# Nanobody mutations at the interface with a Flavobacteriaceae PAS domain-containing protein

The target is a PAS domain-containing protein from Flavobacteriaceae.

Target sequence: MKEAKRKTELKKVRTFANRFNWKNDLDAAFAEHEYEALIITDLDQTIRWVNEGFTTMTGYSKKFALNKTPKFLQGKKTSIASKKNIKEKITQGRPFKETIINYKKDKTPYTCEVKIIPLYNEKTTHFIAFEKQIV

Starting nanobody, numbered sequentially along the chain: QVQLVESGGGLVQAGGSLRLSCAASRSISSILIMGWYRQAPGKQRELVADIRITGNTYYADSVKGRFTIARDNAKNTAYLQMNSLKPEDTAVYYCNAITARRLFDGLWGQGTQVTVSS

Computed backbone of the complex, before any changes:
């Protein structure tokens, strides 16, 4: 079940990725990192792809989330320091993890562990976030 | 599992040069970022320089123009050329590698002492 789900979602990510020719070891990334939601953004943090788990976790549809930044998940308890750290690490093109408070569509706050990995060919072109609710 | 072997440290006069090496036990073509941090007594470990698998480099402001980082995939080795060394460069230098299996904690070398005398 978990392995079959991982392989199916990796295949969907590779299908989306086909035109970008990413050189990452995605098999290793999917094997090594737990997730509920997957989000792929461009360099400006604009959402270009999400999995079904994103909708389950956040309550937002894929259609709503596409072509937006994740700013719509932020709210009163979302740390300014966490947002700044995420922006800095994305600018540096570094893999990182962060804990951030997000808000579901119904405004329920949740704590999210976010593991973000740069996706690259000859250059970094996108980021993929492996996200898991921890409380 | 990737292991890191560091070399090239030592004692040098101000204005001198040293070249640090960090050899990986496996192909570095799969290592996303290789680089060096340094730690002086009583100070926090700080990033000195790193190089991404894409070839892009980052340098701390305090070393820009004096230090150069490179990677040699054939030898599975990263190099830090340190020129125009200053006494404030004195520290233990630690190699760090961000790998596909250790993306967030990375792998650390044992460190090598660099001492710059005035």

All structures and outcomes described here come from computation, and none from measurement.

## CDR3 and the CDR1 edge

Round 1 introduces I28V and G106D, and predicted affinity rises sharply. Binder Gly106 in CDR3 has no lasting contact, whereas aspartate forms a salt bridge with target Arg94. Binder position 28 stays off the interface, so the new charge pair is the likelier cause, although neither mutation is tested alone. The gain comes despite the loss of binder Arg101's salt bridge to target Glu32 and some packing on target Tyr120. Both mutations enter the baseline, the best design so far.

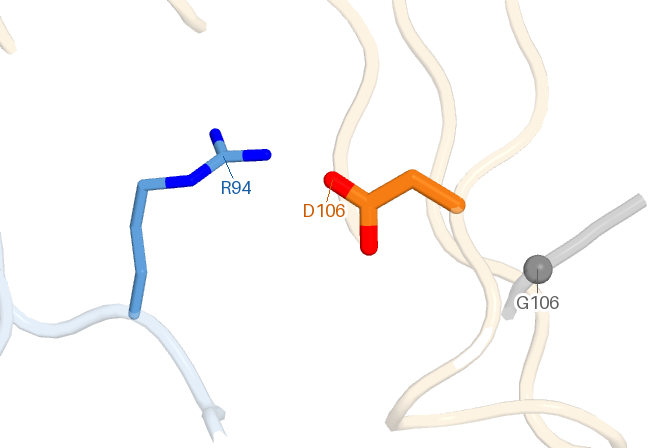
G106D beside target Arg94, with the old side chain in gray, the new one in orange and the target in blue. These views use one predicted model apiece and draw its polar contacts as dashes; the text goes by what most predictions agree on, which may be fewer bonds.

Round 2 tests A100R, and computed binding goes up. In this baseline, binder Ala100 makes no persistent contact, while the longer arginine grazes target Asp25. Attraction between opposite charges may contribute, but so light a contact explains little. The mutation is kept.

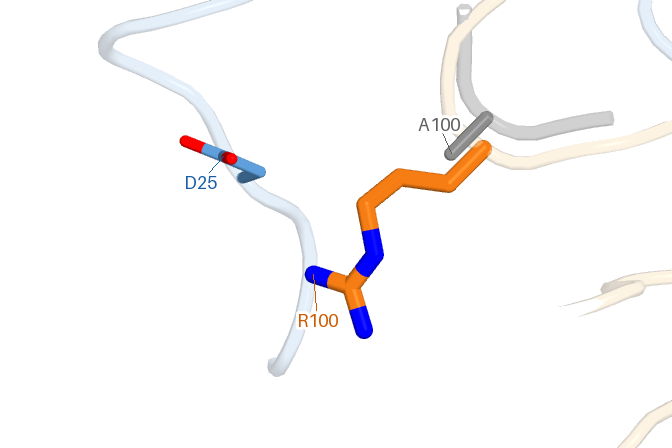
A100R beside target Asp25.

Round 3 makes L32Y in CDR1, and predicted affinity is essentially unchanged. Binder Leu32 only brushes target Tyr120, whereas tyrosine rests against it. The added aromatic contact brings no evident benefit by itself, and the baseline retains leucine.

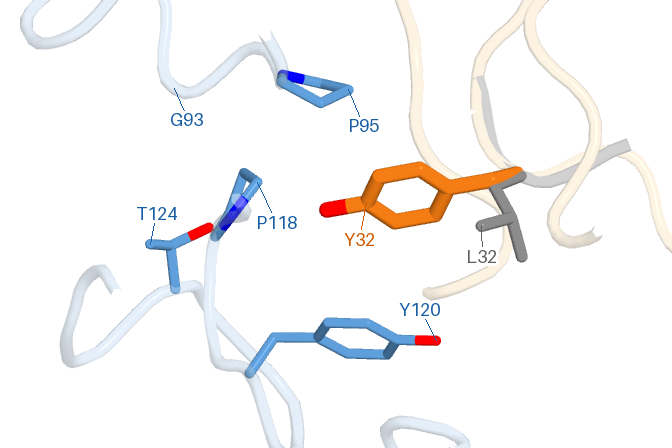
L32Y near target Pro95, Pro118 and Tyr120.

Round 4 combines R100W and L103F, giving a much poorer predicted binder. In the baseline, binder Arg100 lies near target Asp25, and binder Leu103 covers target Pro95 and Ile117. The variant cannot be placed reliably, so its contacts are unknown. Lost charge or crowding by the rings could be responsible, and neither mutation is kept.

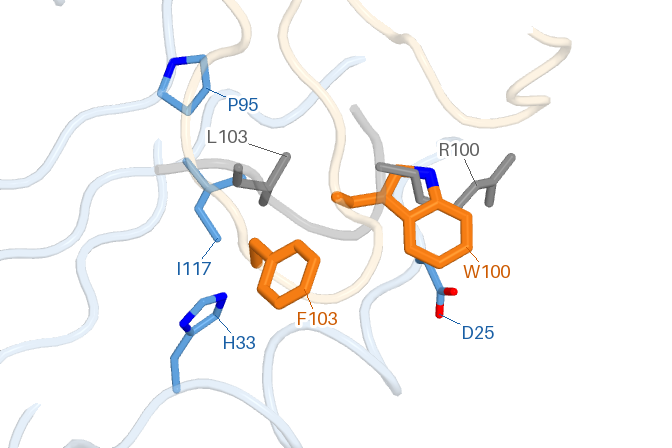
R100W and L103F overlaid on the baseline pose, with target Asp25, Pro95 and Ile117.

## CDR2 and the surface around target Pro95

Round 5 tries N56R in CDR2, and computed binding goes down. Binder Asn56 skims target Glu122 and Lys123, while arginine lies against that lysine and hydrogen-bonds to target Thr124. However, binder Thr54 loses its packing on target Tyr120 and its hydrogen bond to the target Glu122 backbone. The longer side chain may gain contacts at its neighbor's expense. Asparagine stays.

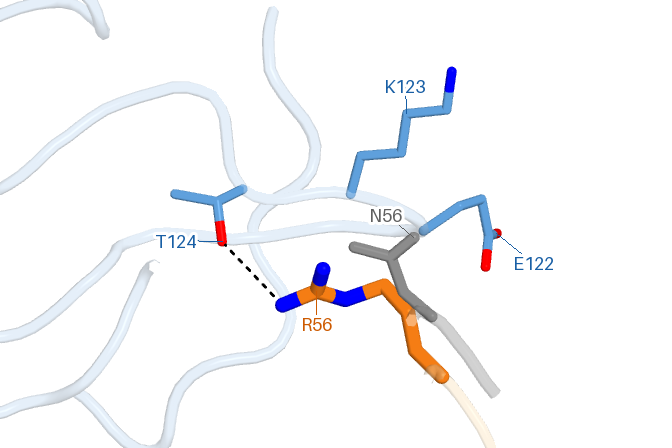
N56R with target Glu122, Lys123 and Thr124.

Round 6 brings together D50F, R52S, L103R and F104N, and predicted affinity falls steeply. In the baseline, binder Asp50 pairs with target Arg94, and binder Arg52 hydrogen-bonds to the backbone of target Gln92 and Gly93. Binder Phe104, next to Leu103, nestles among target His33, Pro95, Phe96, Lys97, Lys115 and Ile117. No dependable pose emerges for the variant. Removing the acid while making the hydrophobic pair polar plausibly undermines both regions, and the set is dropped.

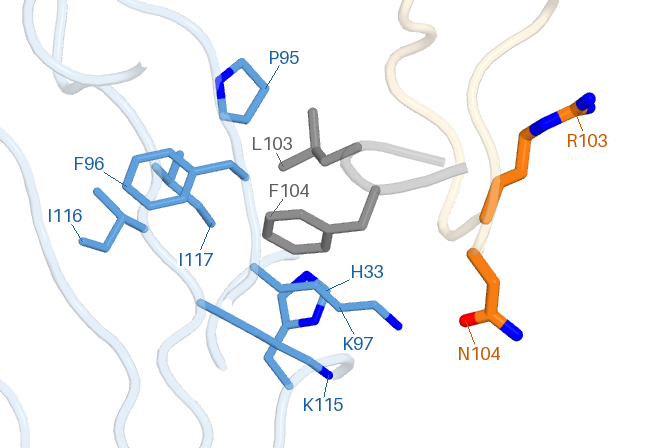
F104N and L103R overlaid on the baseline pose, with target His33, Pro95, Phe96 and Ile117.

Round 7 applies T54Y, Y58P, I98L and F104G, which together are expected to hurt greatly. Glycine at binder position 104 replaces the ring's broad packing with a faint touch on target Lys97, and binder Pro58 loses the tyrosine's contact with target Gln92. Binder Leu98 still meets target Pro95. In the shifted pose, binder Tyr54 lies against target Pro118 and Tyr120 and bonds to the target backbone at Gly93 instead of Glu122, while binder Tyr37 releases target Arg94. Loss of the phenyl ring is a plausible but unisolated cause. The baseline stands.

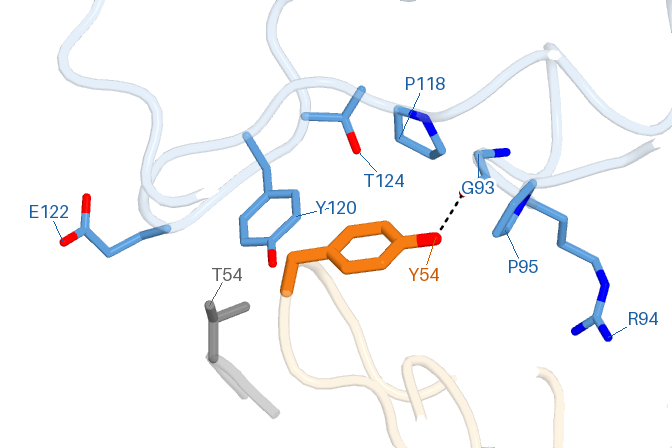
T54Y with target Gly93, Pro118, Tyr120 and Glu122.

With V28I, L32D, T99R and R100P, round 8 yields a poorer predicted binder. Binder Asp32 turns a glancing contact with target Tyr120 into a hydrogen bond, but binder Pro100 no longer reaches target Asp25. Binder positions 28 and 99 remain unengaged. In CDR2, Arg52 loses its bond to the target Gln92 backbone, and binder Asn56 replaces Thr54 as the partner of the target Glu122 backbone. Exchanging the arginine gained in round 2 for a rigid, uncharged proline may explain part of the decline. None of these mutations is retained.

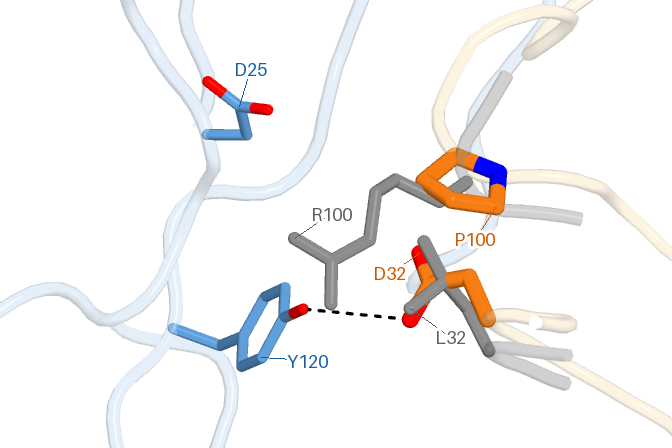
L32D and R100P with target Asp25 and Tyr120.

Round 9 tests R52Y, T54S, L103F and D106I, and computed binding goes far down. The mutations remove binder Asp106, which pairs with target Arg94, and binder Arg52, which bonds to the adjacent target backbone. They also alter side chains resting on target Tyr120 and Ile117. The variant's placement is too uncertain to assign a cause, though a cost for losing the acid would agree with round 1. The baseline is unchanged.

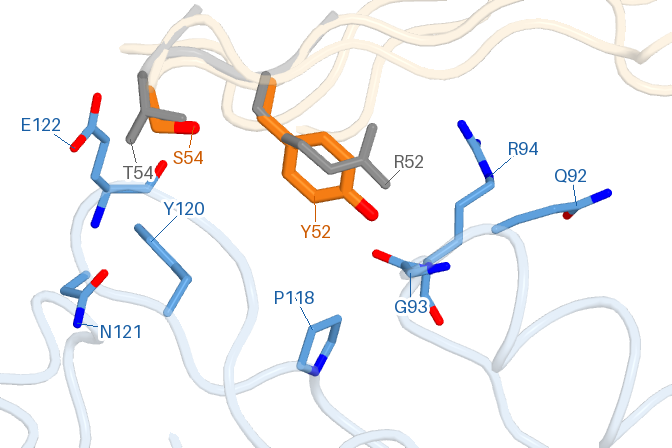
R52Y and T54S overlaid on the baseline pose, with target Gln92, Gly93, Tyr120 and Glu122.

Round 10 tests L32Y, R52K, T99R and R102Q, and predicted affinity rises. Binder Tyr32 makes fuller contact with target Tyr120 than leucine does. Binder Lys52 preserves the positive charge and the bond to the target Gln92 backbone, and now packs against target Gly93 instead of bonding to it. Binder position 102, previously unengaged, gains a backbone hydrogen bond to target Glu32, while binder position 99 still has no partner.

Elsewhere, binder Ile33 and Leu47 close against target Arg94 and binder Ile53 against target Tyr120, although binder Thr54 loses its hydrogen bond to target Glu122. Since L32Y alone is neutral in round 3, the gain probably involves the other mutations or their combination. All four join the baseline.

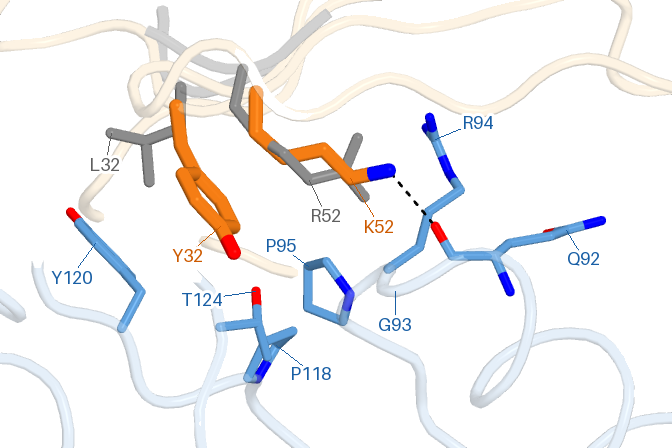
R52K and L32Y with target Gln92, Gly93, Arg94 and Tyr120.

In round 11, K52Y, T54Y, Q102L and F104E are expected to hurt severely. The baseline's Lys52, Thr54 and Gln102 engage target Gln92, Tyr120 and Glu32, respectively, but the variant has no trustworthy pose for comparison. Glutamate probably substitutes poorly for the ring of binder Phe104, even with target Lys97 and Lys115 nearby, and the added bulk in CDR2 may also matter. The variant is discarded.

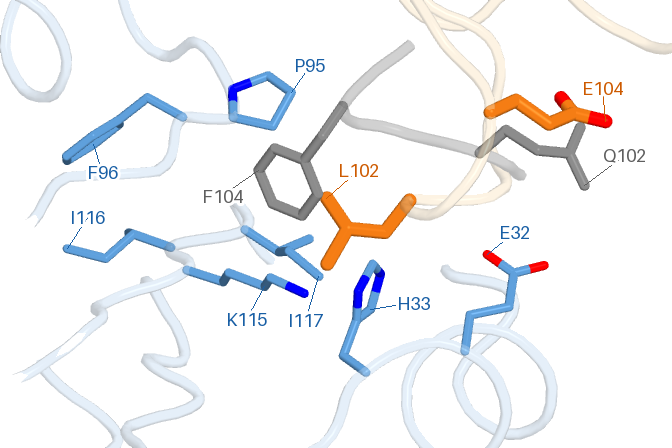
F104E and Q102L overlaid on the baseline pose, with target Glu32, His33, Pro95 and Lys115.

## Target Arg94 and its surroundings

Round 12 pairs D50A with R100T, and predicted affinity falls markedly. At binder position 50, a salt bridge with target Arg94 dwindles to a marginal contact. Binder Arg100, which in this baseline hydrogen-bonds to the target Lys23 backbone, gives way to a threonine with no stable partner. Binder Gln102 also loses its bond to target Glu32. Both shorter, uncharged side chains may contribute, and neither is kept.

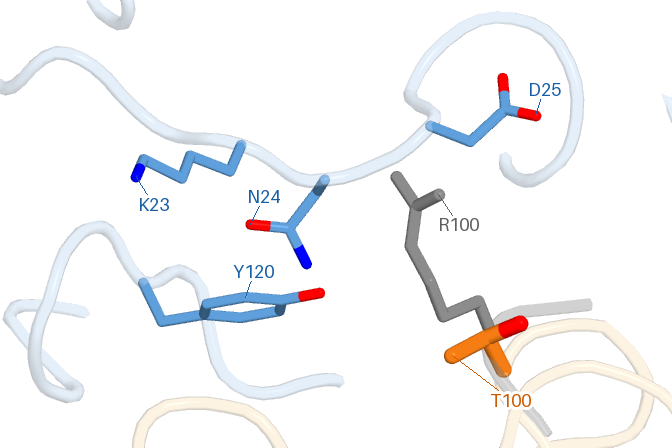
R100T with target Lys23, Asn24 and Asp25.

Round 13 makes K52W and Y58N, producing a far poorer predicted binder. Binder Lys52 and Tyr58 both hold target Gln92 in the baseline, through a hydrogen bond and packing, respectively. The variant's position is unresolved, but tryptophan may crowd this target loop, while asparagine offers less surface to it. Both mutations are set aside.

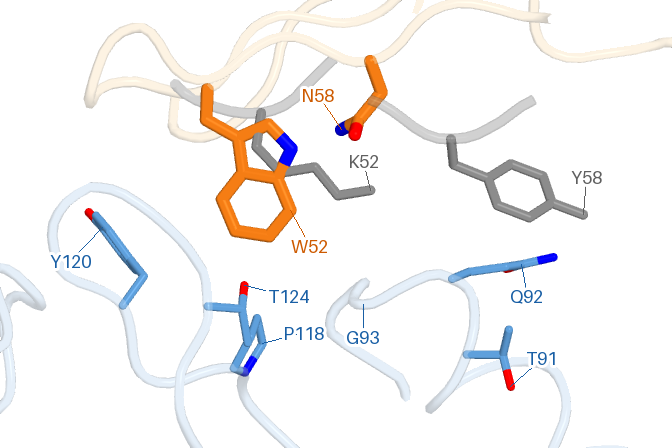
K52W and Y58N overlaid on the baseline pose, with target Thr91, Gln92 and Gly93.

Round 14 introduces I33D, D50S, N96L and D106G, and computed binding goes down sharply. Binder position 33 trades packing on target Arg94 for a salt bridge. That arginine, however, loses its salt bridges with binder Asp50 and Asp106 and its hydrogen bond with binder Asn96. The serine and leucine merely graze it, and the glycine makes no lasting contact. A relocated acid apparently cannot replace this polar network, so the baseline holds.

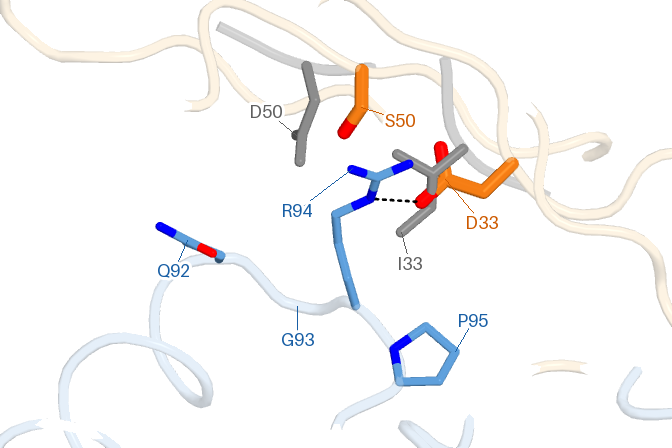
I33D and D50S with target Gln92, Gly93, Arg94 and Pro95.

Round 15 combines Y32P and D106W, and predicted affinity falls by a wide margin. Binder position 32 leaves target Tyr120, and binder position 106 exchanges its salt bridge with target Arg94 for packing on target Pro95. The nanobody shifts, gaining CDR3 contacts but losing those of its Ile33, Lys52 and Ile53 with target Arg94, Gln92 and Tyr120, respectively. The new packing seems not to compensate, and neither mutation is adopted.

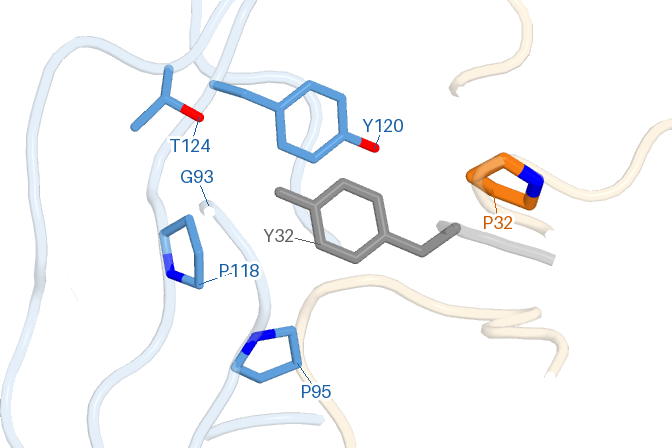
Y32P near target Pro95, Pro118 and Tyr120.

## The whole interface

The best design is the round 10 baseline, carrying I28V, L32Y, R52K, T99R, A100R, R102Q and G106D. It is a far better predicted binder than the starting nanobody, and its interface is modelled with confidence.

Final sequence: QVQLVESGGGLVQAGGSLRLSCAASRSVSSIYIMGWYRQAPGKQRELVADIKITGNTYYADSVKGRFTIARDNAKNTAYLQMNSLKPEDTAVYYCNAIRRRQLFDDLWGQGTQVTVSS

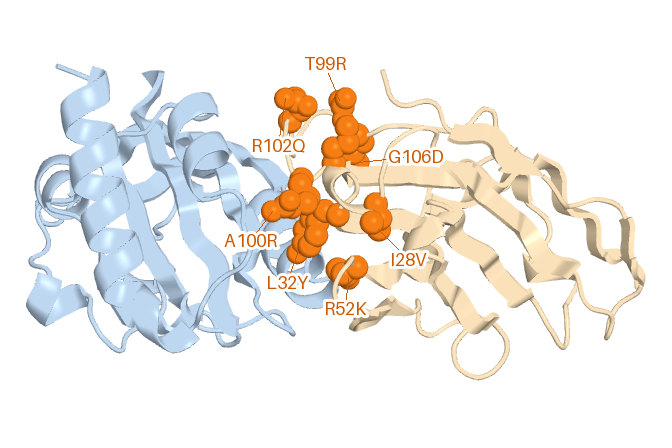
The final complex, with the target in pale blue, the binder in pale orange and side chains that differ from the start as orange spheres.

The predictions favor surrounding target Arg94 with acids at binder positions 50 and 106, accompanied by hydrogen bonds from binder Tyr37 and Asn96. They also favor hydrophobic binder Leu103 and Phe104 over target Pro95 and Ile117. Lysine or arginine at binder position 52 suits the target Gln92 backbone, and arginine at binder position 100 suits the target loop from Lys23 to Asp25. Near target Tyr120, binder position 32 accepts leucine or tyrosine.

Predicted binding falls with arginine at binder position 56. It also falls in every variant that removes either acid, replaces binder Phe104, puts an aromatic ring at binder position 52 or 103, or introduces proline. These changes appear best avoided, although each is tested only alongside other mutations.